Biochemist: The target is a DUF2383 domain-containing protein from Rhodospirillales, with this sequence: MTEQPDTASLLAELVDLLQLEYDALPVYSLAISALKRSDHRDALAAFRDDHQRHVDALTPLIRDLGGIPLPLPHLPTGLFKLAVQAAALPGGDRAILLAFKSNEWQSRAKYGRHAGRPHAPQVAELLSRHAADESRHYAWVCGALEEMRTGTDTLTGAAFDLFARIHGTNADLVEAAGRAALEATVRMTRAA

The starting minibinder is: SKKELEKLFKVMDKMLKDKDDDNTVEAFELHDDLMSSDDVSEDEKEGLFKMMGKFSIKFLKAKQ

The two are predicted to dock like this:
């Protein structure tokens, strides 16, 4: 059974989350600068604003708890994230969004874990809000990637996301649907 | 899975040797498949992410 963390443990968690936010900011700026579709740029710009708001919320909280809010990325992890994003640029918007999705993995996983633990109300509200933002970013990028793969609008991506929620961890059904769509596309390509 | 990882390494090698942008998309498709898999543990995802980071630095240096 998970107990509320003591102040030292909480501070370590919050500083780690703050550094994850600082890891992300230059990665977003690079991706935005290279994305060709304006709807993709606009979405990531809004998400970057969310991460700036996360920094602005974490900073005074860490200070009020007696910690030092380090305004620095992790090293070398922050550099790796930036390099991964830069390596994707030749692949256009699809590769850029795939790299973005993979770069968000740590932040989404860590916010999800911390928000699932009991905390004092102020901390719980902050972690829940930031975890919800990470989930929303992830859902958007999954929908955008699915729309690009099938050539359909974001409705297909939204349906895919809803389907996965209904089934929880039933990845086999989702994978089978994706495989069937891929096979149909390959057959049509070969017949042409 | 081990097959997907081996395929990723092959495509990454092609990225270093070939300027075909299709290899970039394929590499990141494979990377995403592995990072999204429930069959890959969090420790394995951490290792995969670090490996991609080191490869990306190598790739960017080769492009200069």
């Amino acid at each position: 059974m998970t107990e509320q963390p003591d102040t030292a443990s909480l501070l370590a968690e919050l500083v780690d989350l703050l550094q994850l936010e600082y890891d992300a900011l230059p990665v977003y700026s690079l991706a935005i600068s290279a994305l060709k579709r304006s709807d993709h740029r606009d979405a990531l710009a809004a998400f970057r604003d969310d991460h700036q708001r996360h920094v602005d919320a974490l900073t005074p909280l860490i200070r009020d708890l007696g910690g030092i809010p380090l305004p620095l990325p992790h090293l070398p992890t922050g550099l790796f994230k930036l390099a991964v994003q830069a390596a994707a640029l030749p692949g256009g918007d699809r590769a850029i969004l795939l790299a973005f999705k993979s770069n968000e993995w740590q932040s989404r996983a860590k916010y999800g874990r911390h928000a699932g633990r009991p905390h004092a109300p102020q901390v719980a509200e902050l972690l829940s809000r930031h975890a919800a933002d990470e989930s929303r970013h992830y859902a958007w990028v999954c929908g955008a990637l699915e729309e690009m793969r099938t050539g359909t609008d974001t409705l297909t991506g939204a349906a895919f996301d809803l389907f996965a929620r209904i089934h929880g961890t039933n990845a086999d059904l989702v994978e089978a649907a994706g495989r069937a769509a891929l096979e149909a596309t390959v057959r049509m390509t070969r017949a042409a | 899975s081990k097959k997907e990882l081996e395929k990723l390494f092959k495509v990454m090698d092609k990225m270093l040797k070939d300027k075909d942008d299709d290899n970039t998309v394929e590499a990141f498709e494979l990377h995403d498949d592995l990072m999204s898999s429930d069959d890959v543990s969090e420790d394995e995802k951490e290792g995969l992410f670090k490996m991609m980071g080191k490869f990306s630095i190598k790739f960017l240096k080769a492009k200069q």

Structural biologist: Every structure and outcome here is a computed prediction, untested by experiment.

Biochemist: Say the first round changes binder Ser56 to Phe. Gain, loss, or no real change in binding?

Structural biologist: A large predicted loss. Ser56, on helix 3, sits against target Ala83 and Val84, and with Phe the binder has no reliable placement. The ring probably doesn't fit. The starting design remains our reference, the best so far.

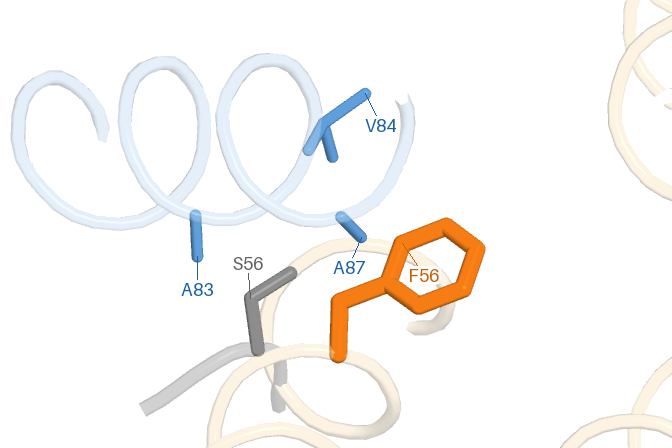
Ser56 to Phe near target Ala83, Val84 and Ala87, with the old side chain gray, the new one orange and target residues blue. Here and below, any dashes link polar atoms that lie close in one sampled model; the text counts only contacts that most of the models share.

Biochemist: Classify binding after His31 to Ser, Phe49 to Tyr and Phe59 to Ile: increased, decreased, or unchanged.

Structural biologist: Decreased, in the model. Binder Tyr49 adds a hydrogen bond to target Asn103, but position 31 loses its bond to target Ser102, and position 59 lets go of target Ala87. Those losses may outweigh the gain.

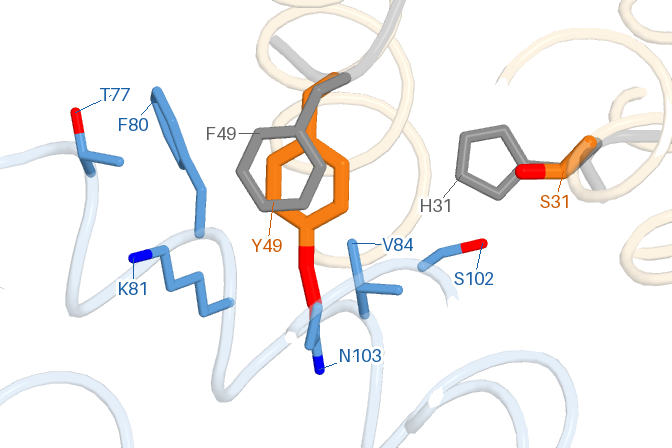
Phe49 to Tyr and His31 to Ser, with target Lys81, Ser102 and Asn103.

Biochemist: Are His31 to Asn, Glu46 to Arg and Phe49 to Arg bad news for binding?

Structural biologist: Yes, the prediction is very bad news. The original residues hydrogen-bond to target Ser102 and Gln106 and lie against Lys81 and Asn103. The variant cannot be placed confidently. Positive charge near target Lys81 might contribute, but no mutation is isolated.

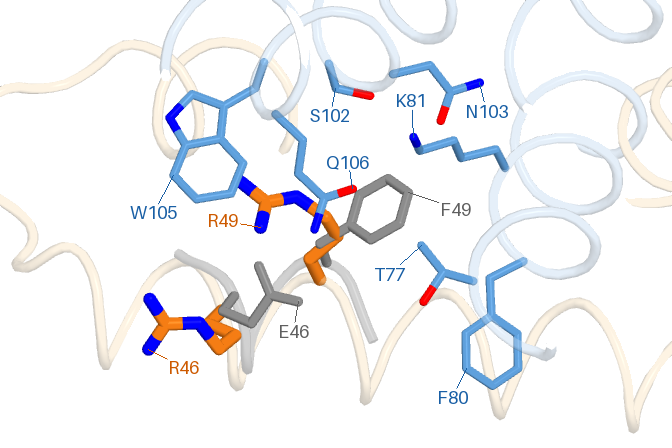
Phe49 to Arg and Glu46 to Arg, overlaid on the reference pose beside target Lys81, Asn103 and Gln106.

Biochemist: How would Thr24 to Ser, Val25 to Leu and Gly53 to Ala change the interaction?

Structural biologist: They are expected to weaken it greatly. Ser24 trades packing against target Ala88 and Gly91 for a hydrogen bond to Ala87's backbone, and Leu25 exchanges target Gly91 for Ala95. Ala53 meets target Phe80 while binder Lys54 loses it, perhaps through crowding.

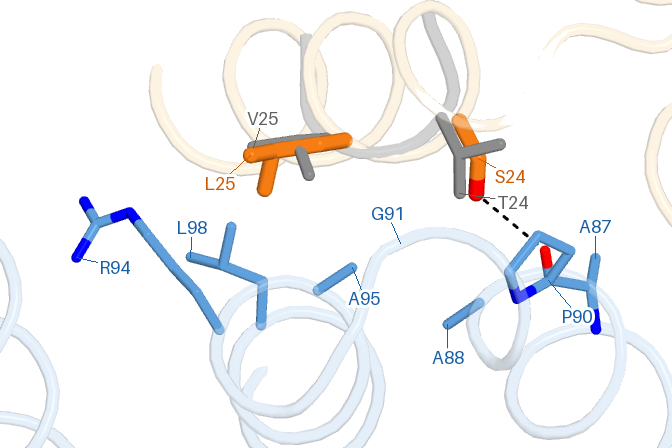
Thr24 to Ser and Val25 to Leu, with target Ala87, Gly91 and Arg94.

Biochemist: Do Thr24 to Phe, Glu46 to Phe and Lys54 to Ser make the association less stable?

Structural biologist: Yes, far less stable by prediction. The old residues touch target Ala88, Gly91, Gln106 and Phe80, but the variant gives no trustworthy complex, so the cause is unclear.

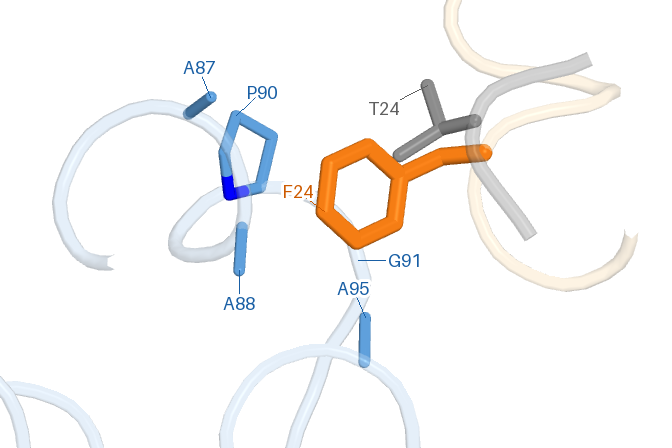
Thr24 to Phe, with target Ala88, Pro90 and Gly91.

Biochemist: Say we change only Thr24 to Val. Gain, loss, or no real change?

Structural biologist: A predicted gain, making this the reference. Val24, on helix 2, keeps the contacts with target Ala88 and Gly91. Swapping a hydroxyl for a methyl preserves the shape and probably suits this nonpolar patch. Elsewhere, binder Glu46 picks up target Trp105, and binder Phe49 picks up target Gln106.

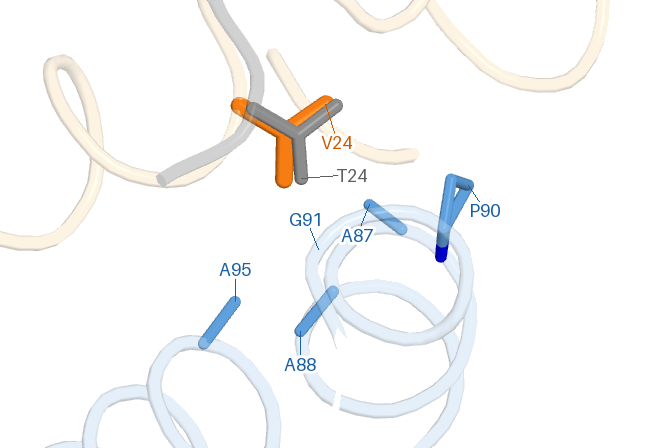
Thr24 to Val, with target Ala88 and Gly91.

Biochemist: Is binding increased, decreased, or unchanged by Ile57 to Val?

Structural biologist: Increased, by prediction, so Val57 joins Val24 in the reference. The shorter helix 3 side chain keeps target Phe80 but gives up Ala83, and contacts elsewhere with target Gly91 and Val84 also lapse. These changes don't explain the improvement.

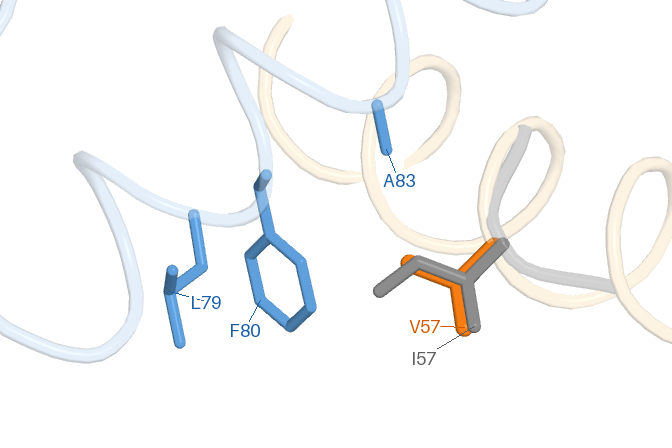
Ile57 to Val, with target Leu79, Phe80 and Ala83.

Biochemist: Is Glu46 to Phe alone bad news for binding?

Structural biologist: Yes, the model says so. Either side chain reaches from helix 3 to target Trp105, so the contacts offer no clear reason.

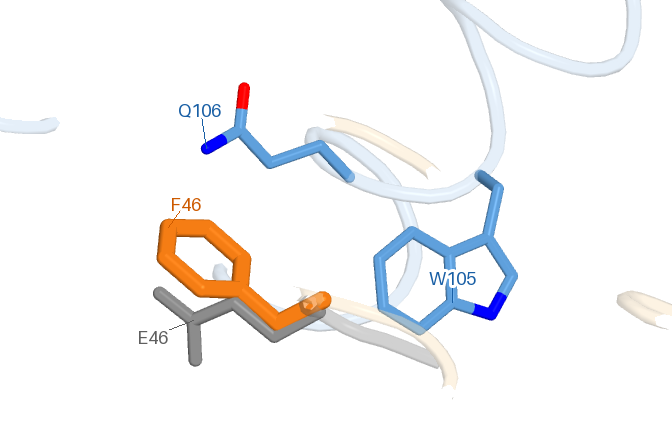
Glu46 to Phe, with target Trp105 and Gln106.

Biochemist: How would Glu46 to Arg change the interaction?

Structural biologist: It is predicted to weaken it. Arg46 leaves target Trp105 and lies near the similarly charged target Arg113. Since both Phe and Arg fare worse, glutamate's negative charge may be useful here.

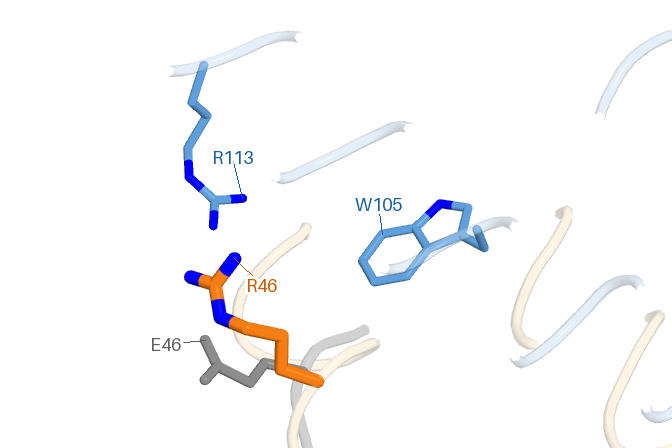
Glu46 to Arg, with target Trp105 and Arg113.

Biochemist: Does Phe28 to Leu make the association less stable?

Structural biologist: Yes, less stable as modelled. Phe28, on helix 2, spans target Val84, Ala87, Ala88, Leu98 and Ala99. Leu reaches target Ala95 but loses Val84 and Ala87, suggesting that the broad ring covers this hydrophobic surface better.

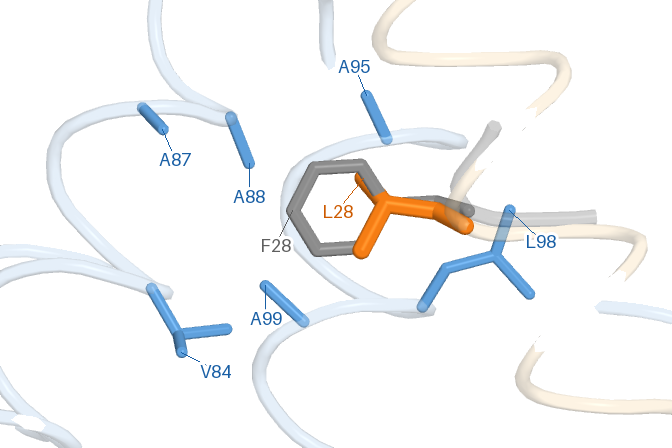
Phe28 to Leu, with target Val84, Ala87, Ala95 and Leu98.

Biochemist: Say a round combines Phe9 to Leu, Val25 to Asn and Phe49 to Trp. Gain, loss, or no real change?

Structural biologist: A computed gain, and all three enter the reference. Trp49 keeps target Lys81, Trp105 and Gln106, adds Thr77, and hydrogen-bonds to Ser102's backbone, which a Phe ring cannot do. Asn25 stays against target Gly91 and adds a hydrogen bond to its backbone. Position 9, on helix 1, has no lasting target contact either way. The new bonds plausibly help, though the credit can't be divided.

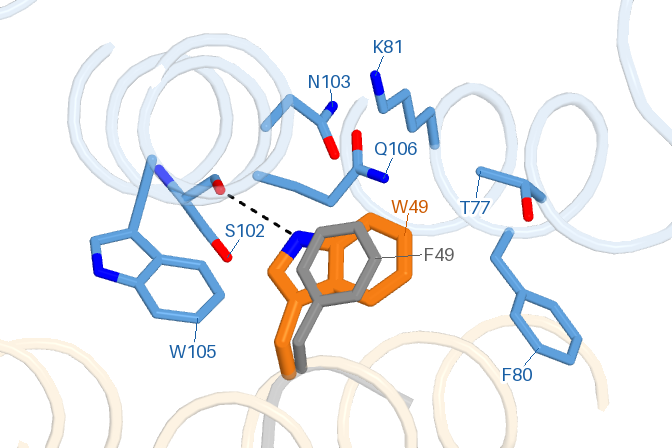
Phe49 to Trp, with target Thr77, Lys81, Ser102 and Trp105.

Biochemist: Classify binding after Val24 to Tyr, Trp49 to Tyr and Lys63 to Phe: increased, decreased, or unchanged.

Structural biologist: Sharply decreased in the prediction, with no dependable binding arrangement. Binder Lys63 only grazes target Pro90, so likelier causes are a bulky Tyr24 against target Ala88 or the loss of binder Trp49's packing and hydrogen bond.

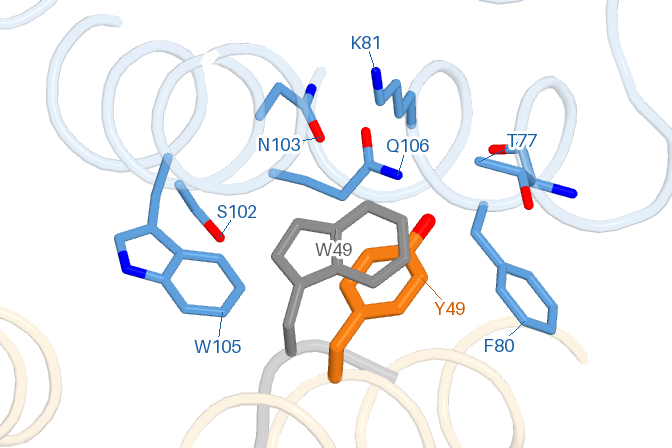
Trp49 to Tyr, overlaid on the reference pose beside target Lys81, Ser102 and Trp105.

Biochemist: Is Phe28 to Leu bad news in the current reference?

Structural biologist: Yes, very bad news for predicted binding. The binder shifts, and Leu28 meets target Leu162 and Arg165 instead of the patch around Ala88 and Leu98. Binder Val24 also loses target Ala88. The Phe ring appears to anchor the pose.

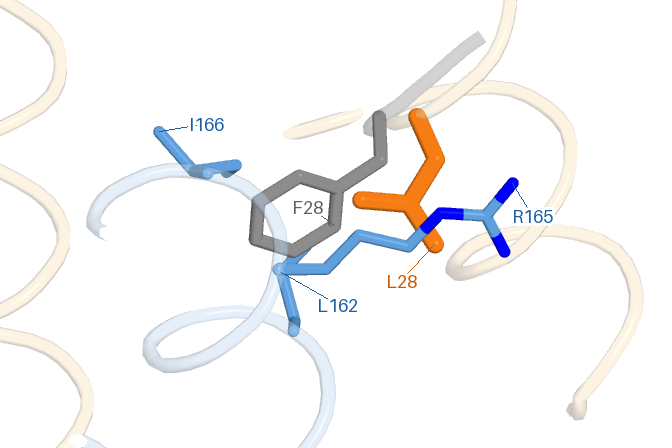
Phe28 to Leu, with the binders overlaid near target Leu162, Arg165 and Ile166.

Biochemist: How would Met35 to Val, Ser36 to Tyr and Ser56 to Glu change the interaction?

Structural biologist: The model has them weakening it severely, leaving the placement uncertain. In the reference, Met35 rests on target Trp105, Ser36 hydrogen-bonds to target Lys101, and Ser56 tucks against target Ala83 and Val84. Glu56 may be too large, as Phe seems to be, though the other mutations could also matter.

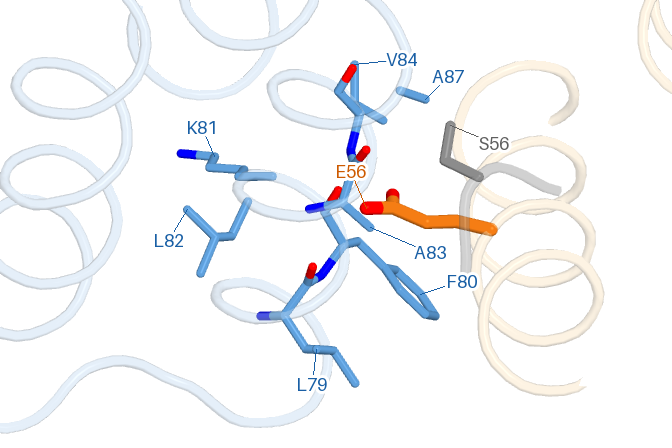
Ser56 to Glu, overlaid on the reference pose beside target Ala83 and Val84.

Biochemist: Does Lys54 to Leu make the association less stable?

Structural biologist: Yes, predicted stability falls. Lys54, on helix 3, lies against target Phe80, whereas Leu hardly reaches it and the binder moves. Lysine's long, flexible chain may follow the ring better than a branched one.

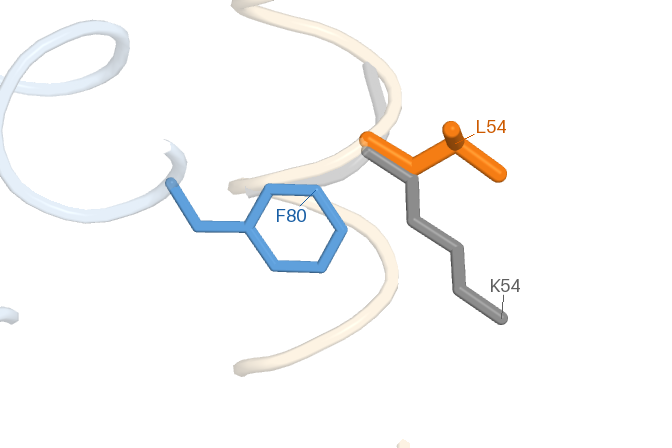
Lys54 to Leu, with target Phe80.

Biochemist: Say we combine Glu29 to His, Glu42 to Gln and Phe59 to Ile. Gain, loss, or no real change?

Structural biologist: A large predicted loss. Glu29 forms a salt bridge with target Arg94 and leans on both it and Leu98, while His offers only a hydrogen bond to Arg94. Positions 42 and 59 merely brush target Trp105 and Ala87 before and after, so the lost charge pair is a likely, unproven cause.

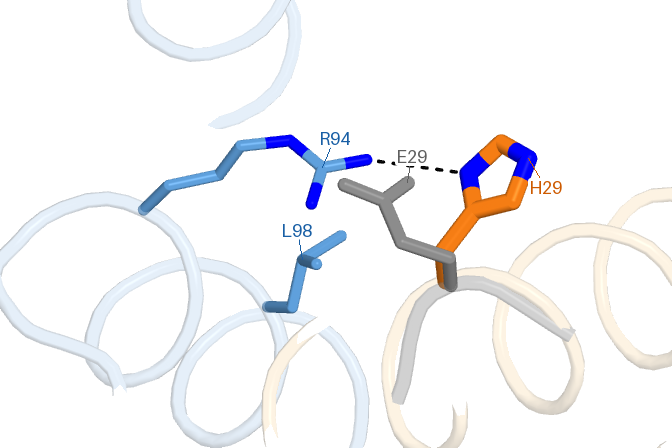
Glu29 to His, with target Arg94 and Leu98.

Biochemist: Which design is best overall?

Structural biologist: The one carrying Phe9 to Leu, Thr24 to Val, Val25 to Asn, Phe49 to Trp and Ile57 to Val. It is predicted to be far better than the start, with a confidently modelled interface. Its sequence is: SKKELEKLLKVMDKMLKDKDDDNVNEAFELHDDLMSSDDVSEDEKEGLWKMMGKFSVKFLKAKQ

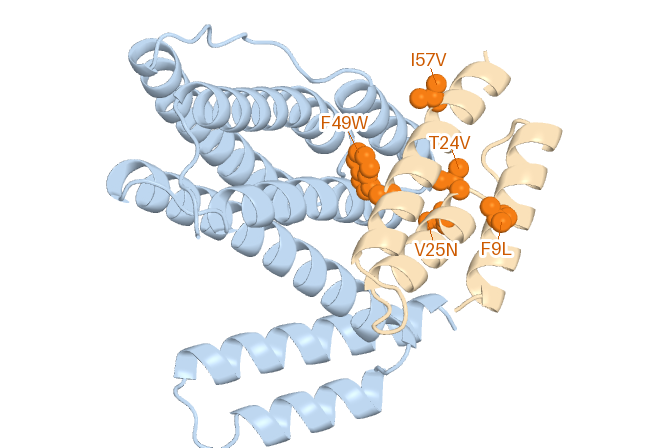
The final complex, with the target pale blue, the binder pale orange and side chains that differ from the start as orange spheres.

Biochemist: What does this target want from a binder?

Structural biologist: The predictions favor an interface on binder helices 2 and 3 with two aromatic anchors: Phe28 on the target's hydrophobic patch around Val84 and Leu98, and Trp49 beside target Lys81 and Trp105. Compact side chains suit binder positions 24, 56 and 57, namely Val, Ser and Val, while the long Lys54 reaches target Phe80.

Around these, the favored design pairs binder Glu29 and Asp32 with target Arg94 and Lys101, hydrogen-bonds binder Asn25 and His31 to target Gly91 and Ser102, and keeps binder Glu46 acidic. The predictions argue against Leu at 28 or 54, Phe or Arg at 46, and bulk at 56. Rings at 24 also look unfavorable, though they appear only alongside other mutations.